User: How does a binder grip a surface crowded with carboxylates, which are already well served by water, when only a little hydrophobic area lies among them? That is the problem at this site on a DUF1488 domain-containing protein from Psychromonas. The binder is a helical miniprotein of 90 residues.

Target sequence: MNQAIIFSDNEKYNNLLQQVEFQAQSQGTLITCVISFNKLCQLTAQKIDNIAKNETTILELFELVRFDIEELAETLIKQQDFHPDGKVYLQNI

Starting binder: SYYKELAMNIARDIWFFAKEHGFSEEILNLLRLVNAKVYMGEGLDQAVRNVERAIELAREGRYDPENKEIVLENLRRLLEVMKIVAREAQ

Structure prediction before any mutation:
Amino acid sequence: MNQAIIFSDNEKYNNLLQQVEFQAQSQGTLITCVISFNKLCQLTAQKIDNIAKNETTILELFELVRFDIEELAETLIKQQDFHPDGKVYLQNI
Amino acid sequence: SYYKELAMNIARDIWFFAKEHGFSEEILNLLRLVNAKVYMGEGLDQAVRNVERAIELAREGRYDPENKEIVLENLRRLLEVMKIVAREAQ
């Protein structure tokens, strides 16, 4: 049976690390997923210098490509492609 | 709101199914925009028109008949939910 992966609506921009952190739930386990600001710009075809680096703007970029992000995260989780810290990093793809 | 969350969930489900079954990038992009506009609570009238456009494209496209009907049925469901979302935002 295909196991559902559920993503929460609690994504947060970490300004120090310049990345969005969000949560996936797989088989009752909570997995932290990470996507960098640079990767978001790539996915949205935005020039890095043209984007204000504040939480509102960056989370709007995240939402514009949320489906693509979730597809990538699901693929990595199903492949068990975890960083040694237990997180899934989408910018390395 | 319940209807905002429902709309975003329906849009997600259609997007994944449509991508899996080779629906056009234009349809996929319209669904991305619907989800983003619902999230932001802005441009909801345009989001309704985006769903209507996606219905037109799915109807006109050369897709497997069974997959086409699944996408169309769920787009019609999304359209009805989006009308509620847009009305509630007024």

Model: The structures and binding effects discussed here are all computed predictions; none is a laboratory measurement. The site is mostly helical, with the target's Leu64 and Phe67 set among Glu60, Glu63, Asp68, Glu70, Glu71 and Glu74. The binder meets it with helices 1 and 2. Each variant is made from, and compared with, the template, meaning the best design so far.

User: Binder Arg12 lies against target Phe67 and forms salt bridges with Glu70 and Glu74. Binder Phe16 rests on target Glu70 and Glu71, and binder Met40 on target Glu60. Does combining R12Y, F16M and M40V strengthen or weaken the complex?

Model: It is predicted to weaken it greatly, leaving no reliable binding arrangement. Losing a positive charge beside the glutamates is a plausible cause, but the substitutions cannot be judged separately.

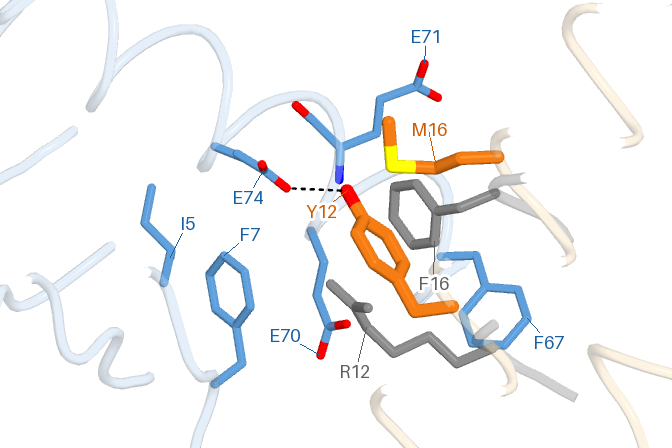
R12Y and F16M near target Phe67, Glu70, Glu71 and Glu74, with old side chains gray, new ones orange and target residues blue. Each close-up shows one of several predicted models, with close polar atoms joined by dashes; the discussion ignores those that don't recur across predictions.

User: Ala36, in binder helix 2, touches target Leu64. I'd welcome your opinion on whether A36S pushes affinity up or down.

Model: Down, by prediction. Serine still touches Leu64, but its hydroxyl probably gives up contact with water for little return beside a hydrocarbon side chain.

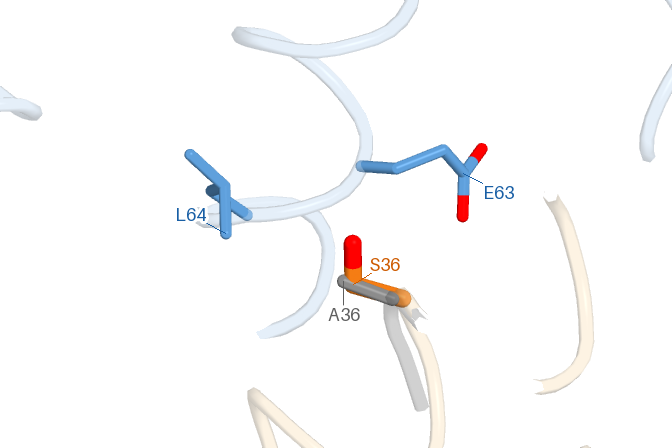
A36S beside target Glu63 and Leu64.

User: Would R12E alone, at the arginine that meets target Phe67, Glu70 and Glu74, make the binder better?

Model: Probably not; it looks far worse, and the binder cannot be placed with confidence. A carboxylate here would presumably turn attraction to the target's glutamates into repulsion.

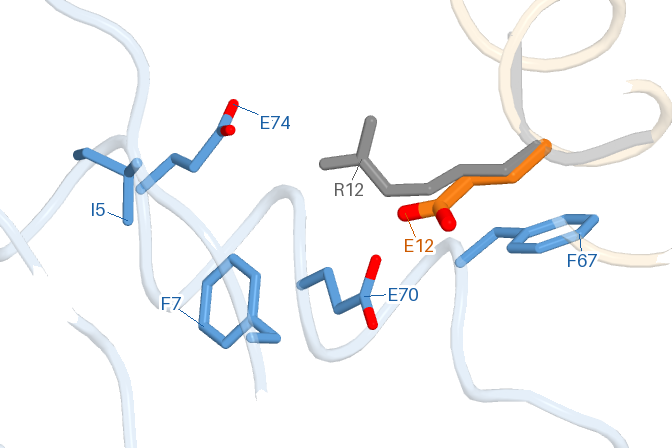
R12E, overlaid on the template's pose, near target Phe67, Glu70 and Glu74.

User: Close to that arginine, binder Trp15 covers target Phe67, Asp68 and Glu71, while Tyr39 in helix 2 touches target Glu63. Is binding enhanced by the variant with R12L, W15Y and Y39K?

Model: No, predicted binding is sharply diminished, and no convincing complex emerges. Leucine cannot form arginine's salt bridges and tyrosine offers less surface than tryptophan, though any of the three substitutions could contribute.

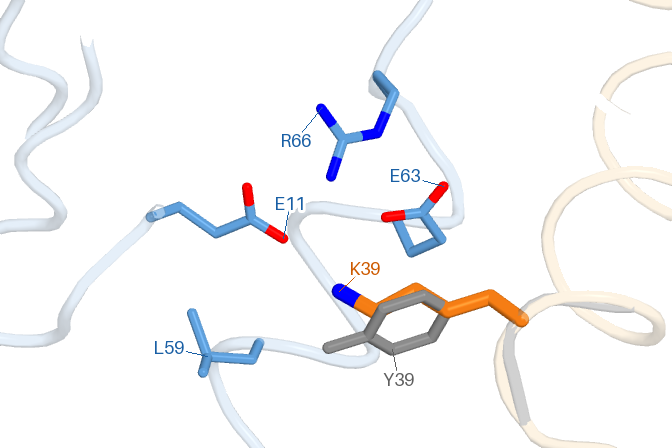
Y39K, overlaid on the template's pose, near target Glu11, Leu59, Glu63 and Arg66.

User: Glu42, in a binder loop, has no lasting contact with the target. Does E42R weaken the interaction?

Model: No, the modelled interaction tightens. Arg42 forms a salt bridge with target Glu60, so the gain likely comes from replacing an acid with a long, positive side chain that reaches this edge of the site. E42R joins the template.

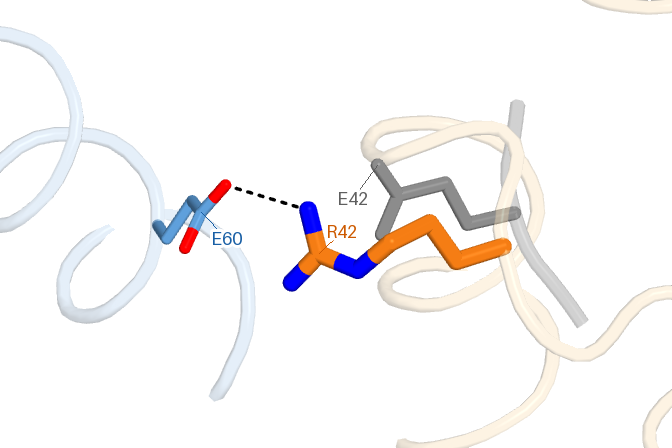
E42R with target Glu60.

User: In binder helix 1, Met8 only grazes target Glu63 and Phe67, and the binder's Glu20 has no regular partner. Binder Met40 rests on target Glu60. Do M8R, E20R and M40L together strengthen or weaken the complex?

Model: They strengthen it in the prediction, and all three enter the template. Arg8 forms salt bridges with target Asp9 and Glu63, despite sitting near the target's positive Arg66. Leu40 keeps the Glu60 contact, Arg20 finds no partner, and binder Ala11 now meets target Phe67. The new bridges are the likeliest explanation, but this variant does not isolate them.

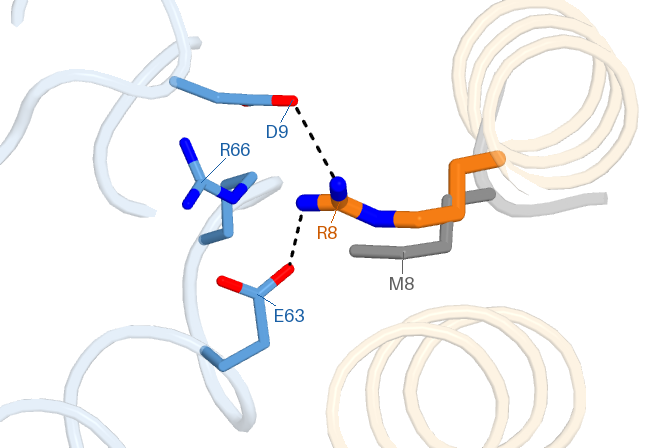
M8R among target Asp9, Glu63 and Arg66.

User: Binder Tyr39 leans on target Glu63. In your opinion, does Y39A push affinity up or down?

Model: Up, as computed, so Y39A is carried forward. Alanine still touches Glu63, and the contacts do not explain the gain. Perhaps a small side chain lets helix 2 settle more comfortably.

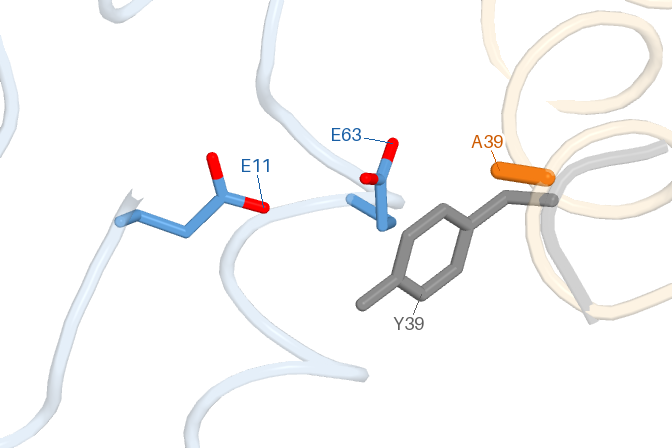
Y39A near target Glu11 and Glu63.

User: Asn9, in binder helix 1, makes no consistent contact with the target. Would N9Q make the binder better?

Model: Probably not; predicted binding looks unchanged, and the template keeps asparagine. Glutamine, a similar amide, also finds no partner. Binder Glu5 comes near the like charge of target Asp9, without evident cost.

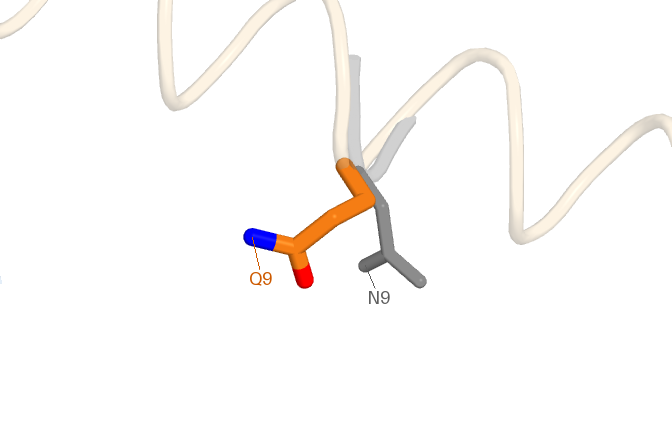
N9Q, with no target residue near enough to show.

User: Binder Ala86, in helix 4, does not engage the target. Is binding enhanced by the A86V variant?

Model: No, it is expected to be essentially unaltered, probably because valine also stays out of the interface. The substitution is not kept.

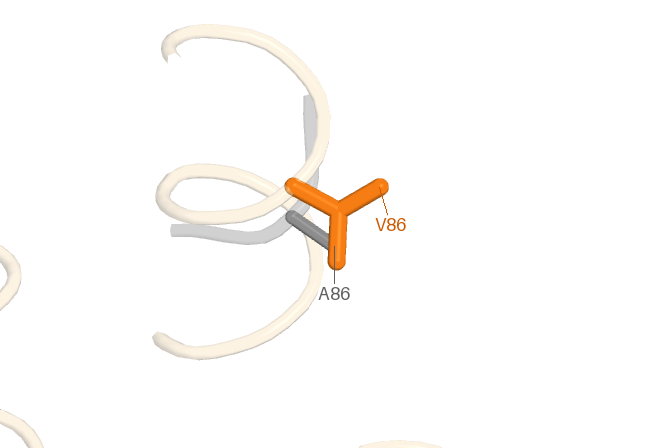
A86V, with no target residue in drawing range.

User: In binder helix 1, Asp13 has no stable target contact, while Trp15 and Phe16 between them cover target Phe67, Asp68, Glu70 and Glu71. Does combining D13Y, W15I and F16T weaken the interaction?

Model: Yes, it severely weakens the predicted interaction, and the binder's placement becomes uncertain. Smaller, branched side chains probably cannot replace the broad aromatic faces, although a part for D13Y cannot be excluded.

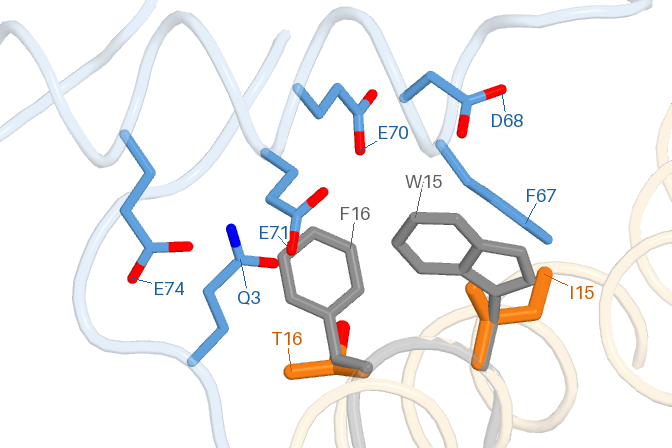
W15I and F16T, overlaid on the template's pose, near target Phe67, Asp68, Glu70 and Glu71.

User: Binder Arg8 pairs with target Asp9 and Glu63, binder Phe16 lies on target Glu70 and Glu71, and binder Arg42 pairs with target Glu60. Do R8I, F16L and R42I strengthen or weaken the complex?

Model: They weaken the modelled complex by a wide margin. Ile8 merely brushes target Phe67, Leu16 scarcely reaches Glu71, and Ile42 holds on to nothing. Lost salt bridges and thinner packing may both contribute, in unknown proportions.

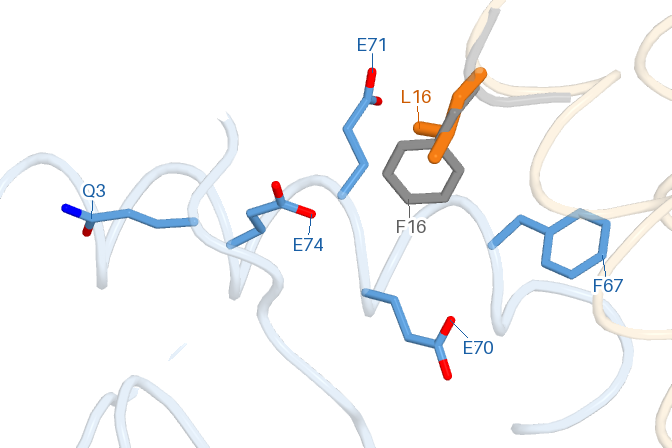
F16L near target Phe67, Glu70, Glu71 and Glu74.

User: Lys37 is in binder helix 2 but has no persistent target contact. I'd welcome your view on whether K37Y moves affinity up or down.

Model: Neither direction, it seems from the prediction. Tyrosine does not engage the target either, which suggests that merely sitting on a binding helix is not enough to matter. The template keeps lysine.

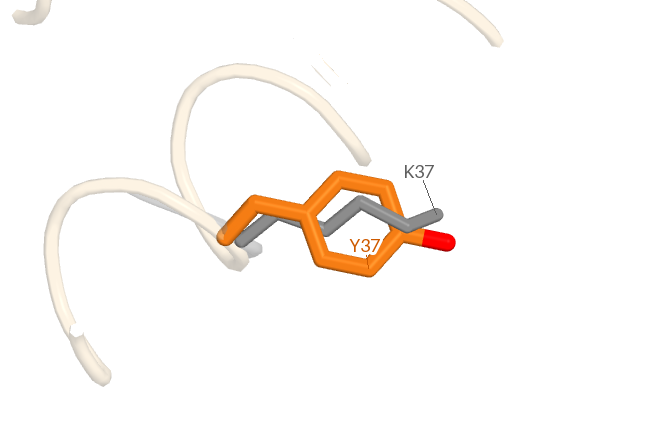
K37Y, with no target residue close enough to appear.

User: Arg32, also in binder helix 2, forms a salt bridge with target Asp68. Would R32A make the binder better?

Model: Probably not; it looks far worse in the prediction. Alanine only skims target Leu64 and Phe67, and binder Asn35 loses its hydrogen bond to the backbone of target Glu63. The arginine may therefore both pair with an acid and hold its helix in position.

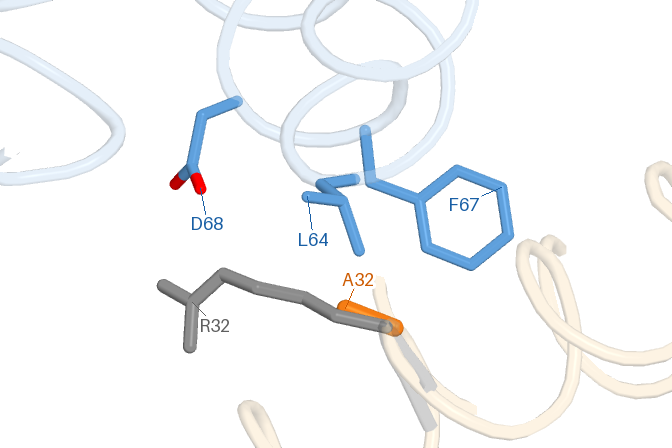
R32A near target Leu64, Phe67 and Asp68.

User: Binder Asn35 hydrogen-bonds to target Glu63, including its backbone, and sits against target Phe67. Is binding enhanced by N35D?

Model: No, computed binding is greatly diminished. Asp35 still touches Phe67 but puts a negative charge beside Glu63, and binder Arg8 loses its bridge to target Asp9. The shape hardly changes, so the likely fault is trading a hydrogen-bond donor for a repelling carboxylate.

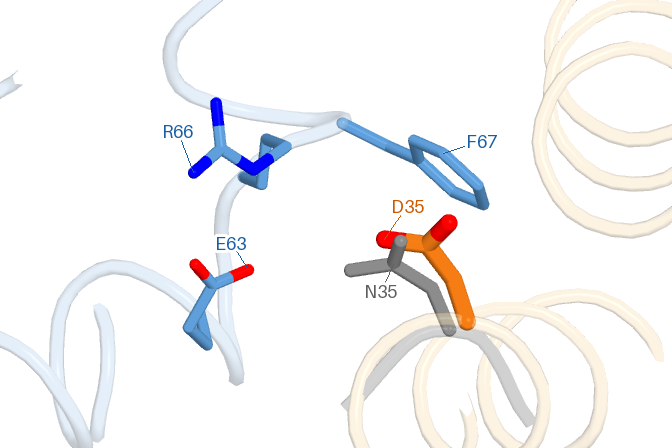
N35D among target Glu63, Arg66 and Phe67.

User: Lys19, in binder helix 1, lies along target Glu71 and forms a salt bridge with it. Does K19E weaken the interaction?

Model: Yes, it is predicted to weaken it. Glu19 sits close to Glu71, presumably repelling the acid that lysine attracts.

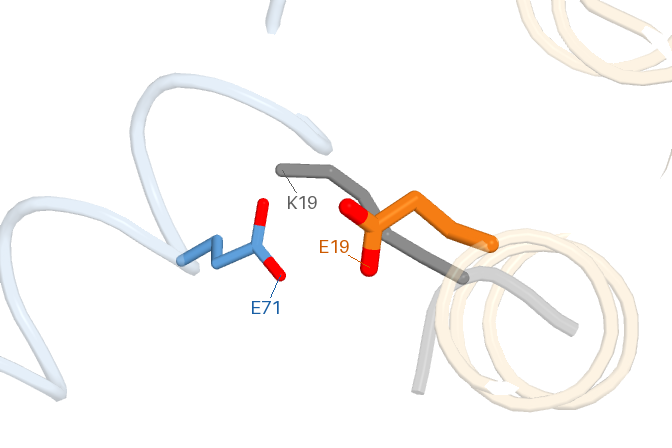
K19E beside target Glu71.

User: Binder Arg8 bridges target Asp9 and Glu63, close to target Arg66. Does R8K strengthen or weaken the complex?

Model: It does neither, as modelled, so the template keeps arginine. Lysine retains the Asp9 bridge, loses the one to Glu63 and avoids Arg66, while binder Glu5 comes near target Asp9. The lost attraction and the relieved repulsion may roughly cancel.

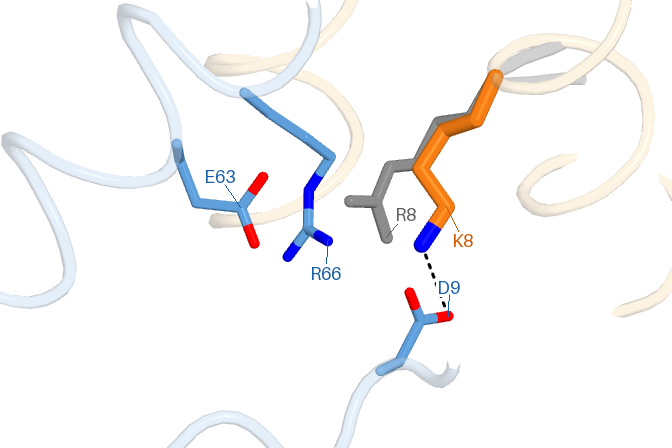
R8K among target Asp9, Glu63 and Arg66.

User: Which design is best overall?

Model: The template carrying M8R, E20R, Y39A, M40L and E42R. It is predicted to bind far better than the starting design, and its interface is modelled with confidence.

Final binder: SYYKELARNIARDIWFFAKRHGFSEEILNLLRLVNAKVALGRGLDQAVRNVERAIELAREGRYDPENKEIVLENLRRLLEVMKIVAREAQ

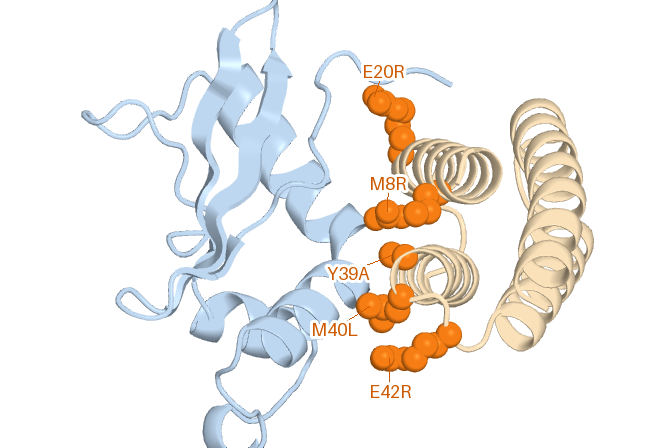
The whole final complex, with the target pale blue, the binder pale orange and side chains that differ from the start as orange spheres.

User: What does this target want from a binder?

Model: The predictions favor positive side chains arranged around a packed center on target Phe67. Binder Arg12 pairs with target Glu70, Arg32 with Asp68, Lys19 with Glu71 and Arg42 with Glu60, and single substitutions support the importance of each of these binder residues. At binder position 8, facing target Asp9, arginine and lysine serve about equally.

In the center, the favored binder has Ala11, the aromatic Trp15 and Phe16, and a neutral hydrogen-bond donor, Asn35, facing target Glu63. The case for the aromatics is less direct, since they change only alongside other residues. Along binder helix 2, alanine is preferred to serine at 36 and to tyrosine at 39, and leucine is accommodated at 40.

The predictions disfavor acids at binder positions 12, 19, 35 and 42, cutting back Arg32, and combinations that shrink the aromatics. The substitutions tried alone at binder positions 9, 37 and 86, which do not reach the target, leave expected binding about the same.